Substitutions in a minibinder against sarcosine oxidase subunit gamma

The site on bacterial sarcosine oxidase subunit gamma posed a mixed chemical problem. It offered a largely nonpolar strand whose backbone was available for hydrogen bonding, together with a helix on which hydrophobic side chains were interspersed with acids and bases. A binder had to cover the nonpolar surface while accommodating charges of both signs.

The target sequence was: MNQPRHDPSRHDPPRHDPLGHLALAAKRNDNTDSAGVTMRALPYRPSLILRGESDDTAFLEGCRKALGIDVPLAPGHVAGGDDFTALWLGPSEWLILGRNGRDRLAENLAGCHHALIDNGDGQQVIALSGARAGAVLSKLCPLDLGGPEMDPGRCARSVLAGIGVTIWRGDTGAFQMHVGRSFADYAWRIIADAGLEYGIVAILEDAGSDR

The starting minibinder, of 94 residues, was: GKGKSKGKKPLVLEVFSPKAPNHDVFLKQLEENLEKAKKMDQSESMKKLIKEVEKQIERVKKNPGENSPEFYREVQREILDAFFDYVLDVLKKN

A model of the two together, with the target as the first chain:
């Protein structure tokens, strides 16, 4: 059996993993090591949904030109570069994070079959970390969080206590939950309720993280 | 130019584990959270958070013999709810 060797989804960790900053902050807050979980509110990130044919070489080349990265083709993989991050959501569907992605993609994909779907209401990003983070999410989410499909660097679309979520596990091992903004209040409360028995540190990261 | 300040210290709110509550330790944690909140900018949502924390501190002080995990969990949930209201208000204003 000669399965094609496909390289691209196992790149160096994304340089703009939003959770990289949180790892440094956690070291400065020593009391967070004693709590079972830390919950963080992350700044809004510009995003859009990209759809197109994964076997269309013109589409893939246009994406690479627009984003400076090869969009991941393997399930649950993430690719990132200086300006953009692409999360695989399905066979012909990606979540694109980054500023100005819509204009660059529209320009470079003009001759290709594609769709760009604006996440106009935006996504709230909730980060969950700590020794009991997996235990908290296991109460709320059907994903096998300890399995290889959720190793650091991987993502999956799932549900969190009945609402849609995209979960990305960053290089530090922390979980990022991307939920629709209208569900953010519910998501915060249900995660907190599941974590109370372990102890919670709740952190608001703000304007000082725009690097 | 002293415009908009960047590099704000993050607001850290520590919620005591209910598994083995100790009334004095729990009360100290609430008072520490209150002091942290008072050092932040005083938006309307922050003022509401401060009032909620003060309310729960008084509730705990008025119940010194209370040891039920449900009592501490209710206190914690009210404070976290107010904190999340503040968080959402801050994030909406980008």
């Amino acid at each position: 059996m000669n399965q094609p060797r496909h390289d691209p989804s196992r790149h160096d960790p994304p340089r703009h993993d939003p959770l990289g900053h949180l790892a440094l902050a956690a070291k400065r807050n020593d009391n967070t090591d004693s709590a079972g979980v830390t919950m963080r509110a992350l700044p809004y990130r510009p995003s859009l949904i990209l759809r197109g044919e994964s076997d269309d070489t013109a589409f893939l080349e246009g994406c690479r030109k627009a984003l400076g990265i090869d969009v991941p083709l393997a399930p649950g993989h993430v690719a990132g570069g200086d300006d953009f991050t692409a999360l695989w959501l399905g066979p012909s569907e990606w979540l694109i994070l980054g500023r100005n992605g819509r204009d660059r993609l529209a320009e470079n994909l003009a001759g290709c079959h594609h769709a760009l779907i604006d996440n106009g209401d935006g996504q709230q990003v909730i980060a969950l970390s700590g020794a009991r983070a997996g235990a908290v999410l296991s109460k709320l989410c059907p994903l096998d969080l300890g399995g290889p499909e959720m190793d650091p660097g991987r993502c999956a679309r799932s549900v969190l206590a009945g609402i849609g979520v995209t979960i990305w596990r960053g290089d530090t091992g922390a979980f990022q939950m991307h939920v629709g903004r209208s569900f953010a209040d519910y998501a915060w409360r249900i995660i907190a309720d599941a974590g109370l028995e372990y102890g919670i540190v709740a952190i608001l990261e703000d304007a000082g993280s725009d690097r | 130019g002293k415009g908009k300040s960047k590099g704000k210290k993050p607001l850290v709110l520590e919620v005591f584990s209910p598994k083995a509550p100790n009334h004095d330790v729990f009360l100290k944690q609430l008072e520490e959270n209150l002091e942290k909140a008072k050092k932040m900018d005083q938006s309307e949502s922050m003022k509401k958070l401060i009032k909620e924390v003060e309310k729960q501190i008084e509730r705990v002080k008025k119940n010194p013999g209370e040891n039920s995990p449900e009592f501490y969990r209710e206190v914690q949930r009210e404070i976290l709810d107010a904190f999340f209201d503040y968080v959402l208000d801050v994030l909406k204003k980008n």

All structures and outcomes described here were computational predictions, and none came from an experiment. In the starting model, binder residues L11, L13 and V15 of the first strand formed backbone hydrogen bonds with target L204, A202 and I200, respectively. The binder's third helix lay across both the target strand and the target helix. Each trial altered the working design, meaning the best design up to that point. Substitutions always refer to the binder, and target residues are identified as such.

1. Benchmarked against the starting design, the F16P variant ranked higher for predicted binding. The phenylalanine, in the loop just after the first strand, had made no consistent contact, whereas proline grazed target S34 and G199. Elsewhere, binder K19 gained a salt bridge with target E197, and binder L80 settled against target I200. Proline restricts backbone rotation, so it may have helped by shaping the loop more than through its own contacts. F16P was carried forward.

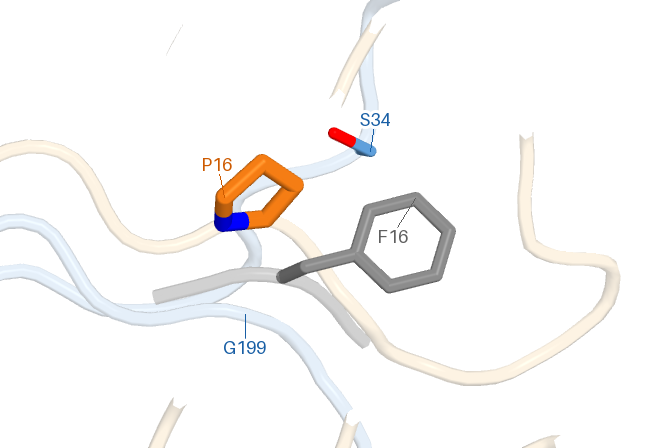
F16P, with the old side chain in gray, the new one in orange, and target S34 and G199 in blue. Each close-up shows one of several predicted models, with close polar atoms joined by dashes; the text follows the consensus of the predictions, so the two can differ.

2. Predicted engagement of the target by the F84L variant waned sharply. Phenylalanine on the third helix had rested against target W188. Leucine retained that partner and also reached target R189, while binder R77 gained contact with target L196. These additions did not compensate, perhaps because a smaller, branched side chain could not cover the tryptophan as a broad aromatic ring did. F84 was retained.

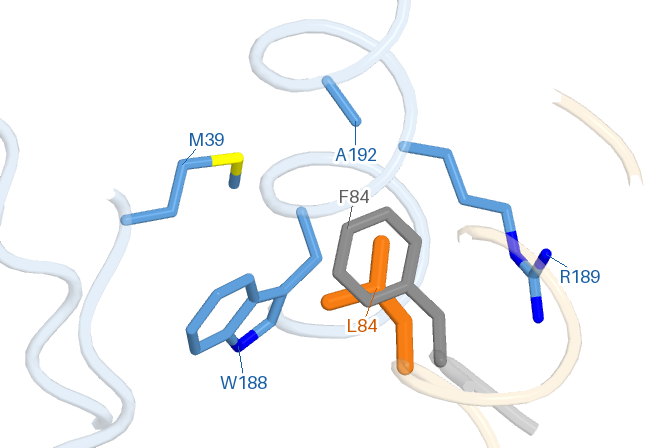
F84L beside target M39, W188, R189 and A192.

3. The change was S17N, and the modelled hold on the target became far looser. The loop serine had hydrogen-bonded to the backbone of target E197 and lain against target Y198. The variant could not be placed reliably on the target, leaving no new contacts to interpret. One possibility was that this close approach suited a short hydroxyl side chain but not the longer amide. The substitution was discarded.

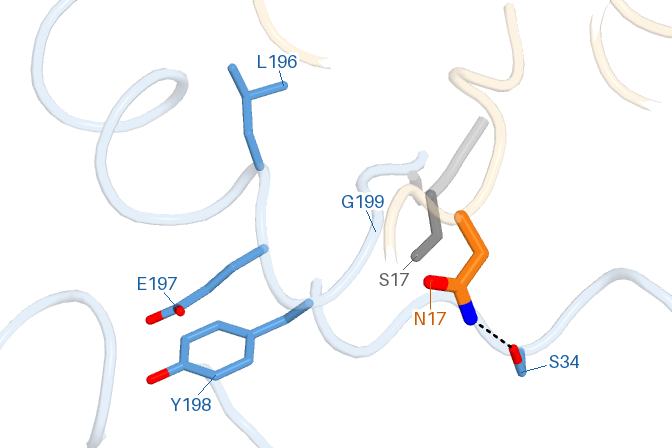
S17N with target S34, L196, E197, Y198 and G199.

4. Scoring D81F suggested poorer predicted binding to the target. Aspartate on the third helix had formed a salt bridge with target R189, and phenylalanine replaced it with packing against the same arginine. Binder R77 gained contact with target L196, but binder K19 lost its salt bridge with target E197. In this background, the new packing apparently did not make up for the lost charge pairing. The working design was unchanged.

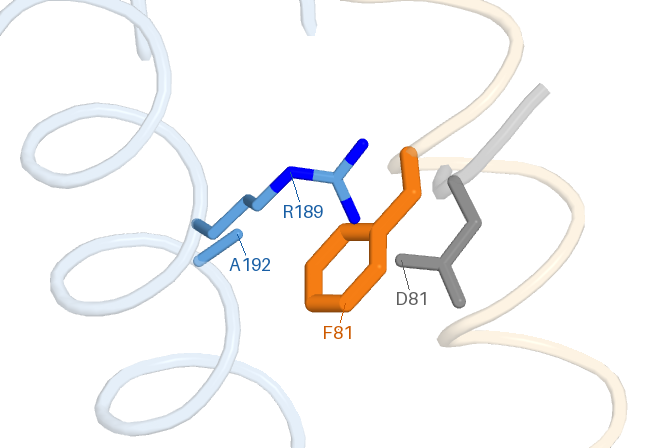
D81F beside target R189 and A192.

5. After L11V, the computed affinity for the target was lower. Valine preserved the first strand's backbone hydrogen bond with target L204 and added packing against it. Binder E14 and R77 also gained contact with target T32 and L196, respectively, and binder N94 hydrogen-bonded to target R211. Valine generally suits strands, and these contacts did not explain the decline. Leucine was kept.

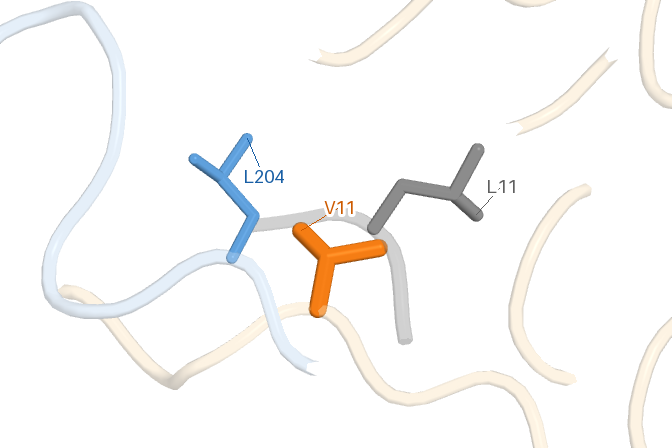
L11V beside target L204.

6. Benchmarked against the working design, the variant combining S5G, L11V and F84L ranked lower for predicted binding. Loop position 5 made no lasting contact with either residue, V11 kept the backbone bond to target L204, and L84 again met target R189 as well as W188. Binder L80 shifted from target I200 to A192. Both L11V and F84L had been unfavorable alone, yet the combined decline was milder than that of F84L, suggesting that the effects were not simply additive. None of the three was adopted.

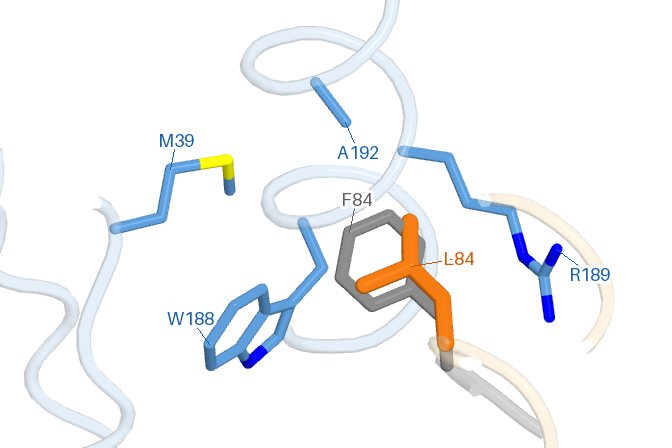
F84L in the combined variant, with target M39, W188, R189 and A192.

7. With K2Q, D81P and L88M together, modelled engagement of the target fell steeply. Previously, loop residue K2 had had no regular partner, while on the third helix D81 had paired with target R189 and L88 had lain against target D185. No trustworthy arrangement of the new complex emerged. Proline was a plausible cause, since it lacks the backbone amide hydrogen that a helix uses, but its effect was not isolated. All three were dropped.

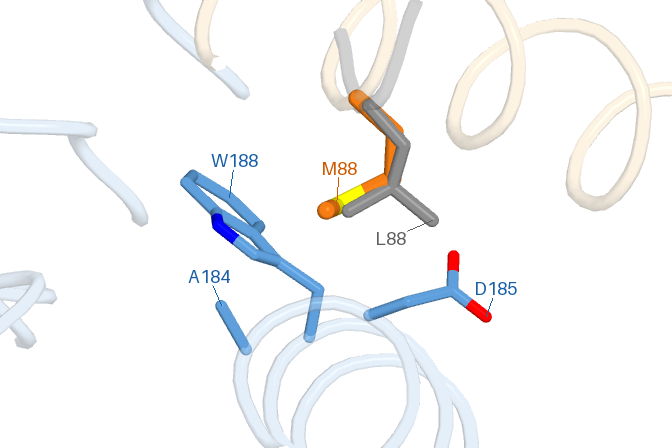
L88M with target A184, D185 and W188.

8. The change to R73K left the predicted hold on the target neither appreciably tighter nor looser. Arginine on the third helix had leaned on target L196, and lysine did likewise while also reaching target E197. Both have a long aliphatic stem ending in a positive charge, which probably made them nearly interchangeable here. Arginine remained in the working design.

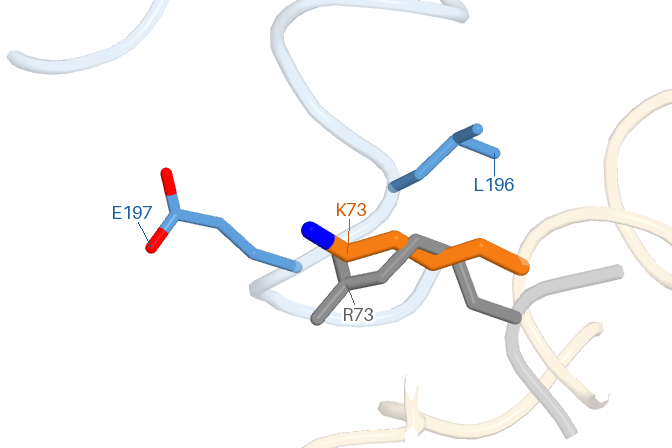
R73K beside target L196 and E197.

9. Evaluation of V87I pointed to poorer expected binding. Valine on the third helix had contacted target L204, and isoleucine, larger by one carbon, reached target A41 and W188 as well. However, binder L80 lost its contact with target I200. The added bulk may have displaced the helix slightly, improving local coverage at the expense of the fit two turns away. Valine was retained.

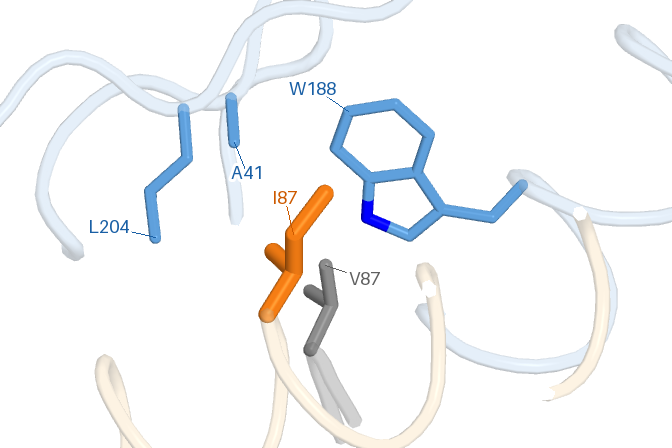
V87I among target A41, W188 and L204.

10. After Q76N, the predicted affinity for the target was higher. Glutamine on the third helix had packed against target L196 and hydrogen-bonded to its backbone, whereas the shorter asparagine only brushed that residue. Meanwhile, binder V15 gained packing against target I200. Shortening the side chain may have allowed the binder's strand to seat more closely, at the price of a hydrogen bond. Q76N joined F16P in the working design.

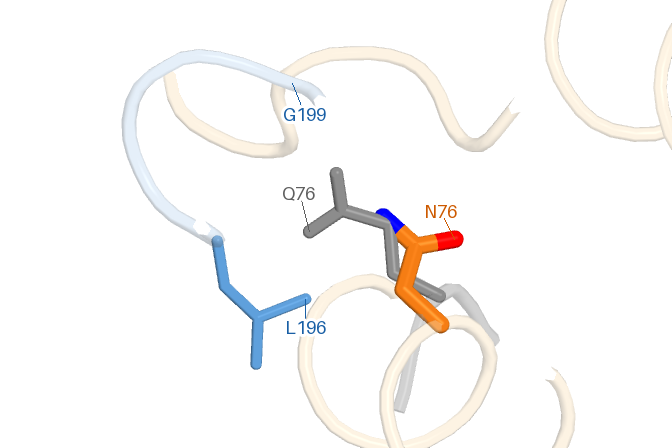
Q76N beside target L196 and G199.

11. Compared with this updated working design, the L80S variant ranked far lower for computed binding. Leucine on the third helix had rested against target I200, but serine made only marginal contact with target A192. A small polar side chain probably left this hydrophobic patch poorly covered and placed a hydroxyl in nonpolar surroundings. The substitution was rejected.

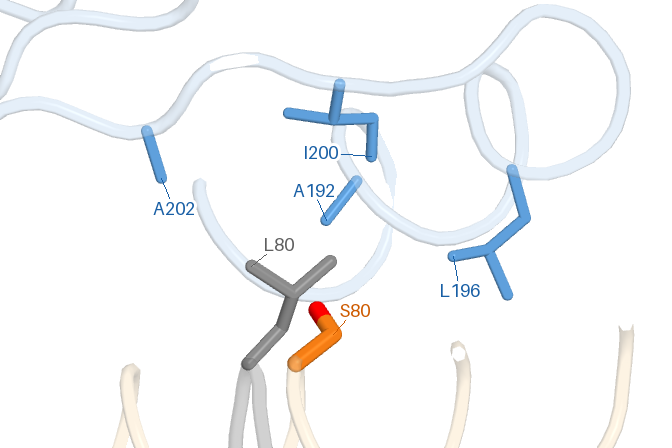
L80S with target A192, L196, I200 and A202.

12. Predicted engagement of the target by the L80V variant persisted essentially unchanged. In place of leucine's packing against target I200, valine made light contacts with target W188, A192 and I200, and binder E14 gained contact with target N31. Set beside the serine result, this suggested that a smaller residue was tolerable provided it stayed hydrophobic. Leucine remained in place.

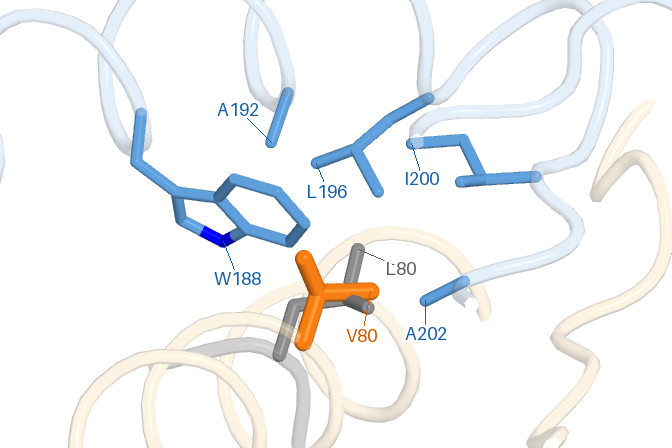
L80V among target W188, A192, L196, I200 and A202.

13. The change was L80I, and the modelled hold on the target stayed about the same. Isoleucine lay against target I200, as leucine had. The similar behavior of three aliphatic residues implied that nonpolar character mattered more at this position than exact branching. The working design again kept leucine.

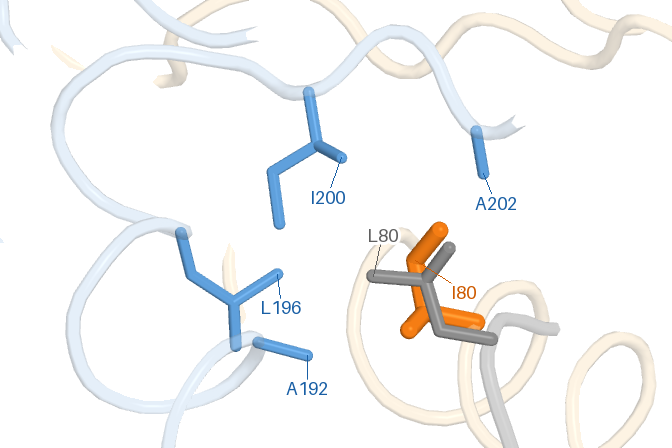
L80I with target A192, L196, I200 and A202.

14. Scoring D81F, K92D and N94Q together suggested better predicted binding to the target. F81 gave up the salt bridge with target R189 but still packed against it. Near the end of the third helix, K92 had only skimmed target Y44 and R181, whereas D92 formed a salt bridge with that arginine. At the terminus, Q94 kept a faint contact with target A207 and added one with target Y44, while binder L88 gained packing against target W188. Replacing a positive charge near an arginine with a negative one offered a plausible explanation, particularly as D81F alone had been unfavorable in an earlier background. No variant isolated K92D or N94Q, however, so the gain belonged to the combination. All three were carried forward.

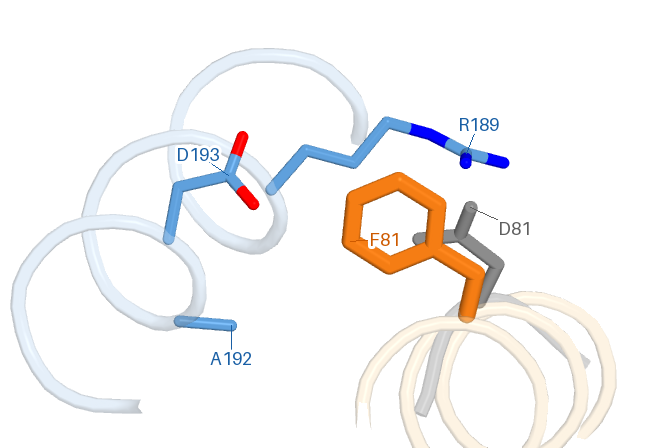
D81F in the combined variant, with target R189, A192 and D193.

15. After G7K, the expected affinity for the target was about the same. Glycine, in the loop preceding the first strand, had made glancing contact with target D206, and lysine made similarly slight contact with target G208. The added charge formed no salt bridge, consistent with a peripheral position. G7K was not adopted.

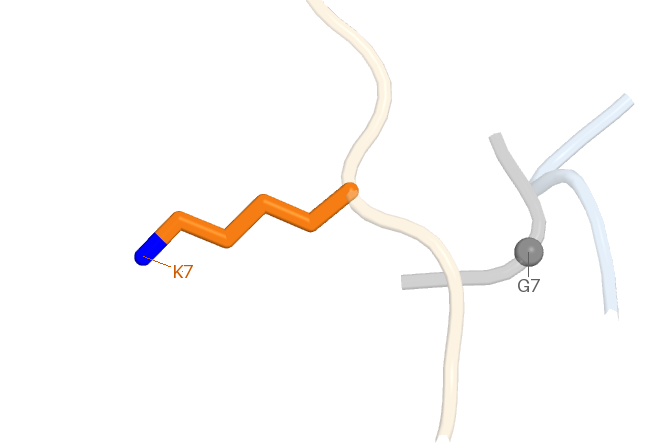
G7K, with the old binder superimposed on the new pose and no target residue near enough to be drawn.

The best design overall was that of trial 14, carrying F16P, Q76N, D81F, K92D and N94Q. Its predicted binding was far better than that of the starting design, and its interface was modelled with confidence.

Its sequence was: GKGKSKGKKPLVLEVPSPKAPNHDVFLKQLEENLEKAKKMDQSESMKKLIKEVEKQIERVKKNPGENSPEFYREVNREILFAFFDYVLDVLDKQ

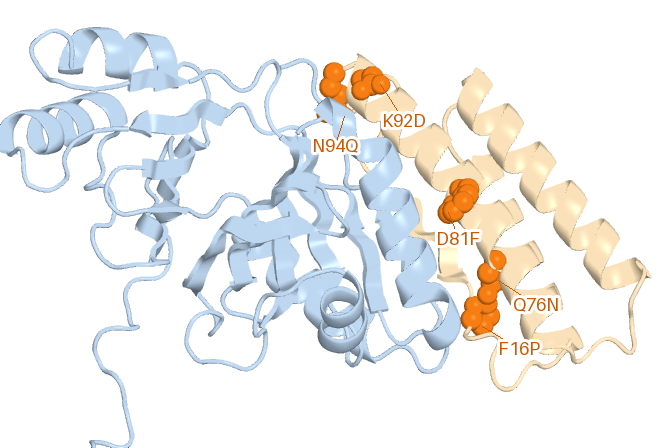
The whole final complex, with the target in pale blue, the binder in pale orange, and side chains that differ from the start as orange spheres.

Taken together, the predictions favored a binder that paired its backbone at positions 11, 13 and 15 with target L204, A202 and I200, and covered the adjoining nonpolar surface with a helix. On that helix they favored an aromatic residue at 84 against target W188, an aliphatic residue at 80 against target I200, and compact valine at 87. Binder F83, Y86, L88 and V90 extended this face, although none was tested alone. In the loop after the strand, proline was preferred at 16 and serine at 17, the latter bonding to the backbone of target E197.

Around this core, the best model paired binder K19, R77, D85 and D92 with the opposite charges of target E197, D193, R189 and R181, respectively. Position 73 accepted arginine or lysine, position 76 favored the shorter amide, and phenylalanine at 81 was supported only in combination. The predictions argued against leucine at 84, serine at 80, asparagine at 17, isoleucine at 87, valine at 11 and, less certainly, proline within the helix. Added contacts alone were a poor guide, since several variants that gained them were predicted to bind less well.